Q: The target is a NIPSNAP domain-containing protein from Bacilli: MEVRLTKYRIKEGKSKRVDEWMDMLNENMDKVLIILKNENLYVETMFREKSSDGEFLYWYAIKGREVEVELTEEETNNKNEIIKKHMEFWEECIVPEEQPVINTEVVMIPKNIQEKMN
The starting nanobody, numbered sequentially, is: QVQLQESGGGLVQAGSSLRLACAATGSTDRIFKIGWYRQAPGKQRGMVAIIKSSGGTEYADSVKGRFTISRDNAKNTVYLQMNSLKPEDTATYYCHAKGFTEDFWELKTLEYWGQGTQVTVSS

Predicted structure:
Amino acid sequence: MEVRLTKYRIKEGKSKRVDEWMDMLNENMDKVLIILKNENLYVETMFREKSSDGEFLYWYAIKGREVEVELTEEETNNKNEIIKKHMEFWEECIVPEEQPVINTEVVMIPKNIQEKMN
Amino acid sequence: QVQLQESGGGLVQAGSSLRLACAATGSTDRIFKIGWYRQAPGKQRGMVAIIKSSGGTEYADSVKGRFTISRDNAKNTVYLQMNSLKPEDTATYYCHAKGFTEDFWELKTLEYWGQGTQVTVSS
Repeated sequence: MEVRLTKYRIKEGKSKRVDEWMDMLNENMDKVLIILKNENLYVETMFREKSSDGEFLYWYAIKGREVEVELTEEETNNKNEIIKKHMEFWEECIVPEEQPVINTEVVMIPKNIQEKMN
Repeated sequence: QVQLQESGGGLVQAGSSLRLACAATGSTDRIFKIGWYRQAPGKQRGMVAIIKSSGGTEYADSVKGRFTISRDNAKNTVYLQMNSLKPEDTATYYCHAKGFTEDFWELKTLEYWGQGTQVTVSS
């Protein structure tokens, strides 16, 4: 199990496009969950911060080990359509090569919850 | 893995038209952006036109109004219609595509390039 936090800088003037990006993910949650199943992601959360230093998107994830996942043709097409939209938004809205990974110090998960992530 | 094959280049006179084609094969369902770049001898490779899977297009200022990019999804082929060609359009034209990897967690993209097709515009 791996826990990661990544910090991305949002390009100036792209705040509304990021709103649209988040709406796209929320409106397509059924297809987003296919992506999580395929990648063995247990949790994925995005946070946004506005400050005097800029606007940032934080991507928090909990990923299990690699597993073989069988998807139907319909599931594969649905996830690929969402990933394409996600990558287009990412390239439009995110400043490349900014401090992408924040060190993980401690992971605290209650035992009964952690057992469902294995 | 994606392979890109360009066609349609040639020698033409100024004011003429050409249509380039880029046929994509392989894992084309993961391509989210595809387009054309060009490089003249002694110059850096530069963007000409791009089409996204969403349908959005982008053009270099030097070709706006003269070039049109389009896509035939059934054939997995992207076209560049080049009208009112000028000698300064002389270059090798390369098809370029970006695709995503299976690892959504890593947010990695892969870039693919064709071999290039020569366009020569004589005055």

A: Every structure and binding outcome here is a prediction from modelling, not a measurement.

Q: Which direction does predicted binding move with W105Y?

A: Nowhere; it stays about flat, so Trp105 remains. In CDR3, either ring lies against target Glu2, Arg4, Leu41, Ala61 and Lys63. Tyrosine adds a hydrogen bond to Glu2, without evident benefit.

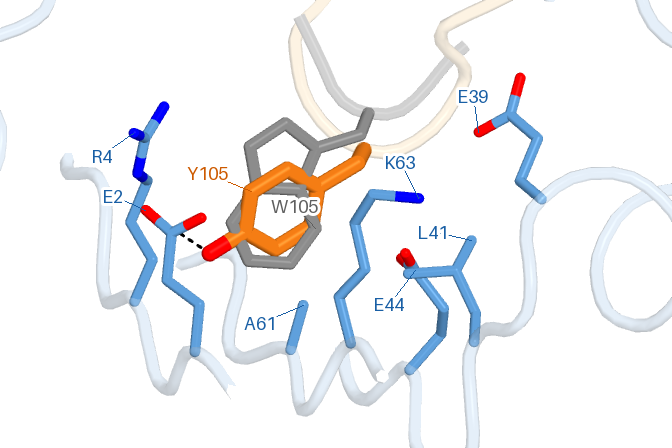
W105Y near target Glu2, Arg4 and Leu41, with the old side chain gray, the new orange and target residues blue. Each close-up shows one of several predicted models, with close polar atoms joined by dashes; a bond that most other predictions lack is treated as absent in the text.

Q: What consequence does D29Y have?

A: Predicted binding becomes weaker. In CDR1, tyrosine keeps the backbone hydrogen bond to target Lys84 but merely rests against Asn80, losing aspartate's hydrogen bond there. That polar link probably matters, and Asp29 stays.

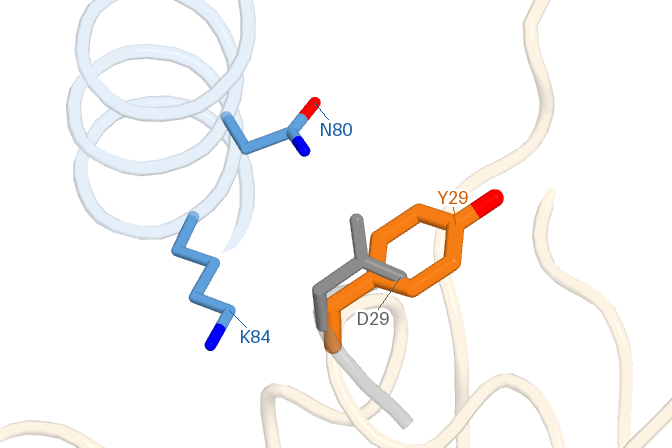
D29Y beside target Asn80 and Lys84.

Q: Would D103G be considered affinity-maturing?

A: Yes, predicted affinity improves, and this becomes the parent sequence. Asp103 in CDR3 sits close to target Glu39, another negative charge. Glycine likely relieves that repulsion, and its backbone hydrogen-bonds to Glu39.

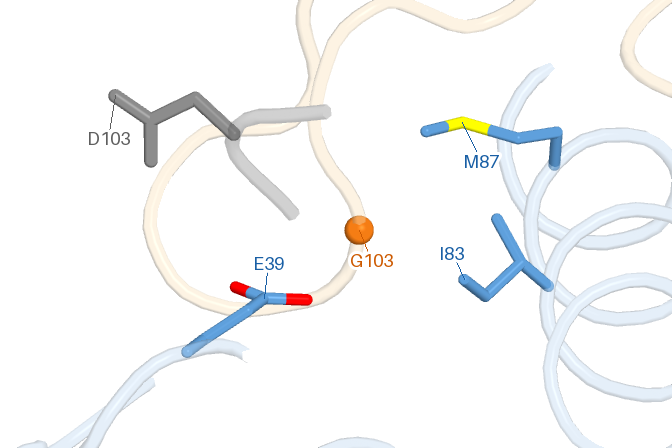
D103G near target Glu39, with the old binder laid onto the new pose.

Q: Does D29G+R30N+S53K+F100I weaken the interaction?

A: Yes, sharply in the prediction, and it is dropped. The mutations alter three residues that grip the target: Asp29 at Asn80, CDR2's Ser53 at Glu88, and CDR3's Phe100 at Ile83 and its neighbors. No reliable complex emerges, so the cause is unresolved.

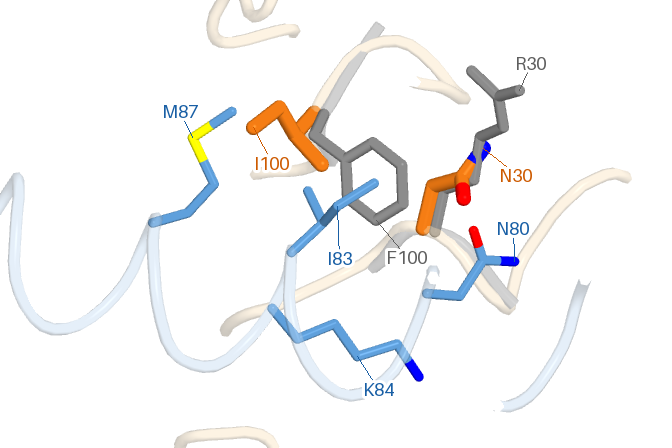
F100I and R30N near target Asn80, Ile83 and Lys84, with the variant laid onto the earlier pose.

Q: Which way does binding go with S53F+K98F+G103F+K108G?

A: Steeply downward in the model, so the parent sequence stands. Phenylalanine cannot reproduce Ser53's side-chain hydrogen bond to target Glu88 or Lys98's salt bridge to target Glu91. Those losses may contribute, but the variant's placement is too uncertain to tell.

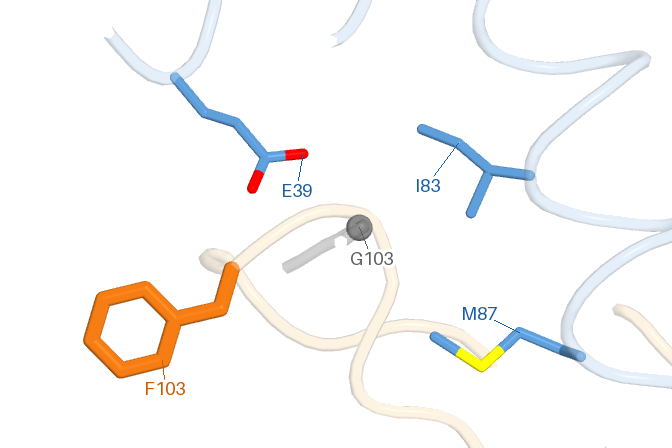
G103F near target Glu39, Ile83 and Met87, with the variant laid onto the earlier pose.

Q: What does R30T+F32W+F104W+W105F do to binding?

A: Predicted binding becomes stronger, giving a new parent sequence. Thr30 removes a positive charge near target Lys79. In CDR1, Trp32 keeps phenylalanine's contacts with target Lys84, Met87 and Glu91 and adds Glu88. In CDR3, Trp104 stays among target Ile35, Trp59 and His86 while gaining a hydrogen bond to Glu44, which phenylalanine's ring cannot donate. Phe105 covers the same patch as tryptophan. The credit belongs to the set.

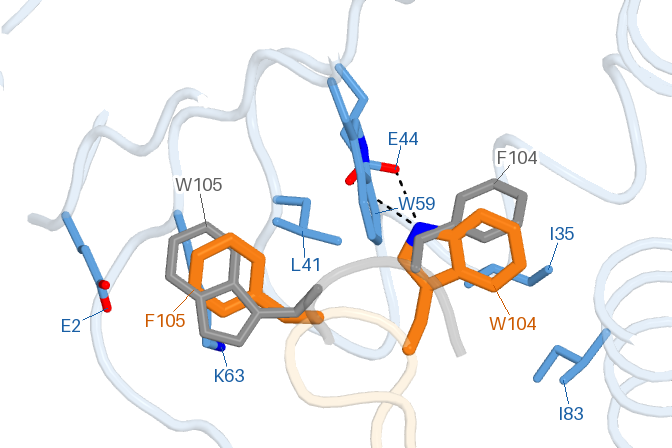
F104W and W105F among target Ile35, Leu41, Glu44 and Trp59.

Q: Does K52L+S53L+S54T+F105S mature affinity?

A: No, it erodes predicted affinity and is set aside. Thr54 preserves serine's hydrogen bonds to target Glu88, but Leu53 keeps only the backbone one. Ser105 gives up the whole patch under the former ring, touching only target Trp59. Either loss could matter.

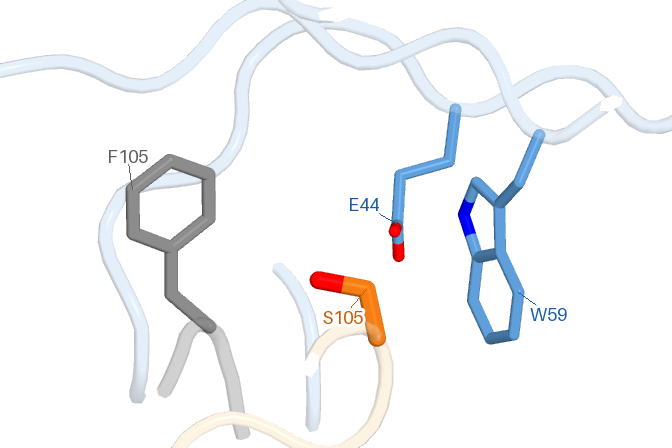
F105S near target Glu44 and Trp59, with the old binder laid onto the new pose.

Q: Is the interaction weakened by T30R+W32F+G103P+W104F?

A: Yes, greatly, according to the model, and it is discarded. Phe32 loses target Glu88 and Glu91, and Phe104 lacks the hydrogen bond to Glu44. Pro103 gains contacts, but the binder's Asp29 and Ser53 each lose a hydrogen bond, suggesting a wider shift in fit.

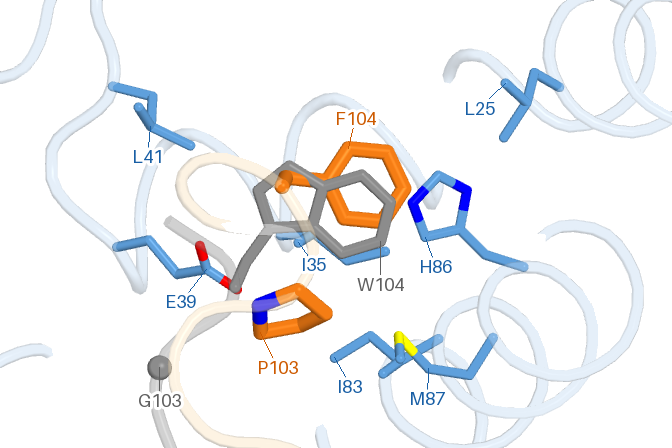
W104F and G103P near target Ile35, Glu39 and His86.

Q: Where does W32N+K33R+F105Y+L107N take binding?

A: Far downward in the prediction, so nothing carries forward. Small polar asparagines replace Trp32, which covers target Met87, and Leu107, which touches target His86. Lost hydrophobic contact is a plausible cause, though no dependable structure supports it.

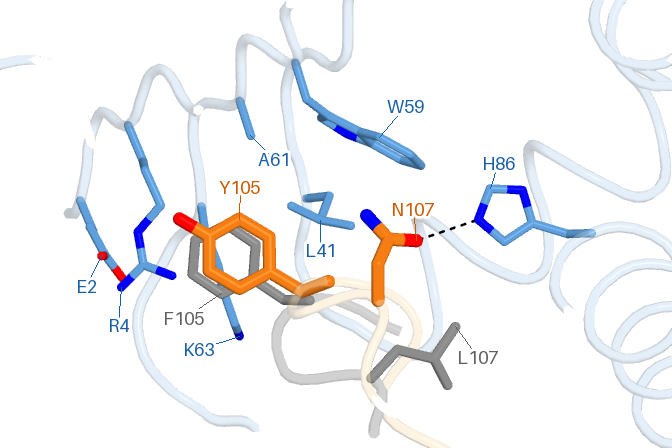
F105Y and L107N near target Arg4, Leu41 and His86.

Q: What is the consequence of L107Y?

A: Essentially none; predicted binding is unchanged, and Leu107 stays. This CDR3 side chain moves from target His86 to Ile35 and Ile83, while the binder's Trp104 loses Ile35 and its hydrogen bonds to Glu39 and Glu44. Gains and losses may cancel.

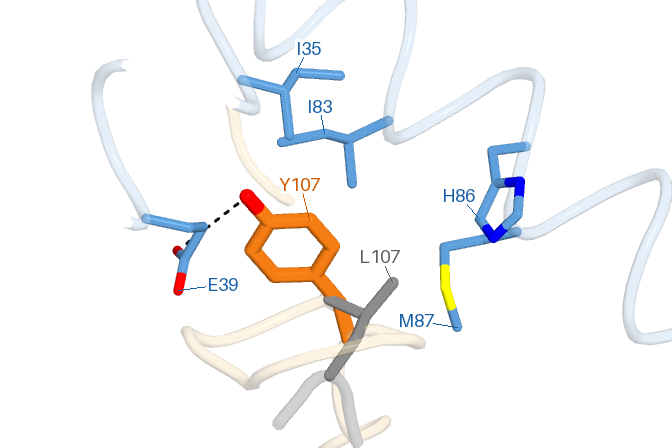
L107Y near target Ile35, Ile83 and His86.

Q: Would F100Y+F105Y+E106D+T109V count as affinity-maturing?

A: No, modelled affinity falls, and the parent sequence holds. Tyr100 and Tyr105 add hydrogen bonds to target Asn80 and Glu2, and Asp106 preserves the salt bridge to Arg4. However, position 100 loses target Lys84, and the binder's Trp104 loses Ile83. The added bonds apparently do not compensate.

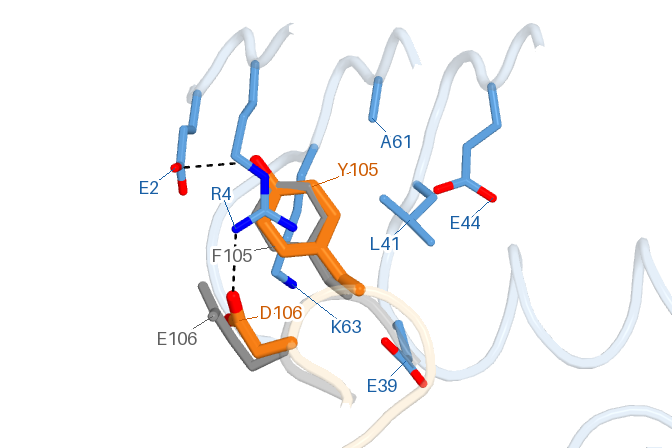
F105Y and E106D beside target Glu2 and Arg4.

Q: Does S54R weaken the interaction?

A: Yes, it is predicted to, so Ser54 remains. Arginine reaches target Lys85 and Phe89, but loses serine's side-chain hydrogen bond to Glu88 and brings positive charge near Arg17. A short hydroxyl seems the better fit in CDR2.

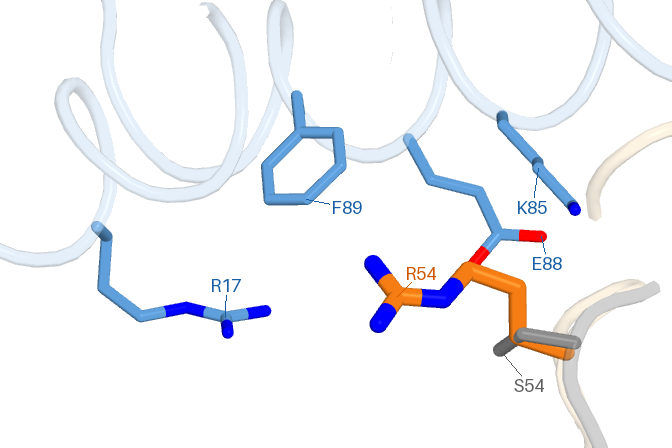
S54R among target Arg17, Lys85, Glu88 and Phe89.

Q: Which direction does binding move with W32M+S54A+G103P+F105Y?

A: Sharply downward in the model, and the variant is dropped. Of tryptophan's partners, Met32 retains only target Met87. Ala54 lets go of Glu88, and the binder's Glu106 loses its salt bridge to Arg4. Several anchors loosen together, so no single mutation can be blamed.

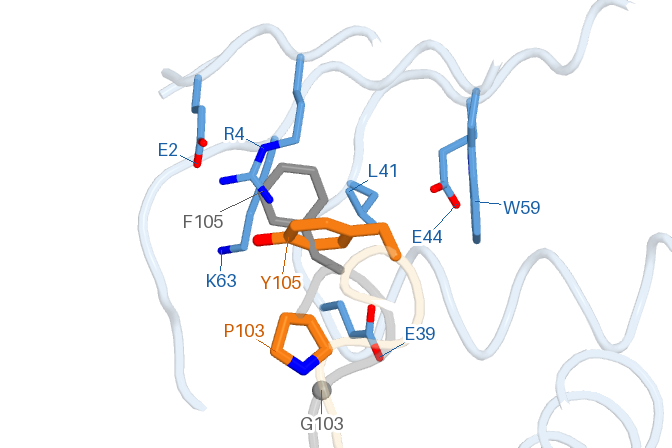
F105Y and G103P near target Arg4, Glu39 and Leu41.

Q: What effect does W32I have?

A: Predicted binding becomes much weaker, so Trp32 stays. Isoleucine still touches target Lys84 and Met87 but no longer reaches Glu88 or Glu91. This lone mutation suggests that hydrophobicity is not enough: a broad ring is needed to span these helical turns.

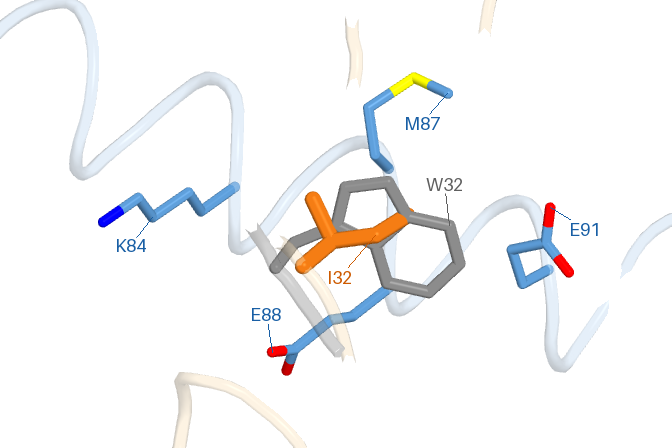
W32I against target Lys84, Met87, Glu88 and Glu91.

Q: Is I31T+S54G+F100Y+F105Y an affinity-maturing change?

A: No, predicted affinity drops severely, and it is not kept. Gly54 removes the hydroxyl that bonds to target Glu88, and both tyrosines also appear in an earlier weakened variant. With no trustworthy binding arrangement, their separate effects are unknown.

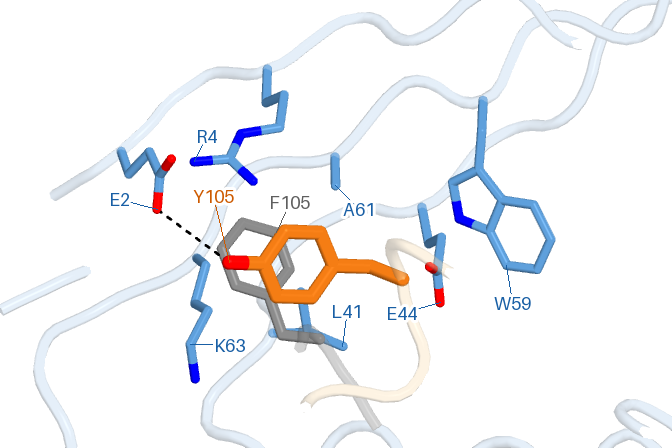
F105Y near target Glu2, Arg4, Leu41 and Lys63.

Q: Which design is best overall?

A: The one carrying R30T+F32W+D103G+F104W+W105F. Its predicted binding is far better than the starting nanobody's, with moderate confidence in the interface: QVQLQESGGGLVQAGSSLRLACAATGSTDTIWKIGWYRQAPGKQRGMVAIIKSSGGTEYADSVKGRFTISRDNAKNTVYLQMNSLKPEDTATYYCHAKGFTEGWFELKTLEYWGQGTQVTVSS

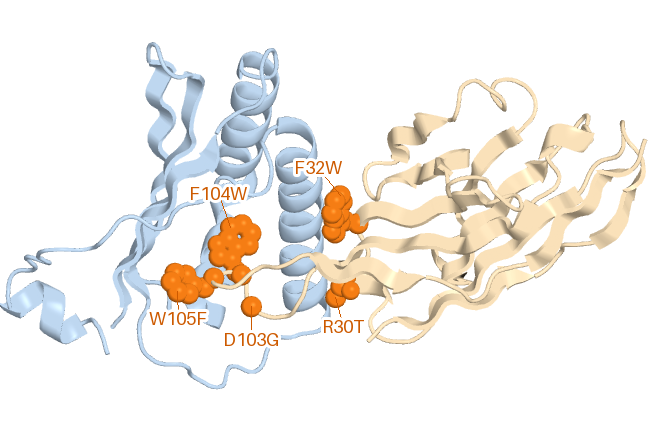
The final complex, with the target pale blue, the binder pale orange and side chains differing from the start as orange spheres.

Q: What does this target want from a binder?

A: The predictions favor aromatic rings supported by well-placed polar groups. Along the target helix from Asn80 to Glu91, the binder's Trp32 and Phe100 supply broad contact, Asp29 bonds to Asn80, Ser53 and Ser54 offer hydroxyls to Glu88, and Lys33 and Lys98 pair with Glu91.

In CDR3, they favor glycine at 103, tryptophan at 104 beside target Trp59 and Glu44, an aromatic at 105 over Leu41, and an acid at 106 facing Arg4. Position 107 tolerates leucine or tyrosine.

They argue against shrinking Trp32, putting bulky residues in place of Asp29 or Ser54, and placing like charges beside target Glu39 or Arg17. Extra hydrogen bonds alone do not ensure better predicted binding.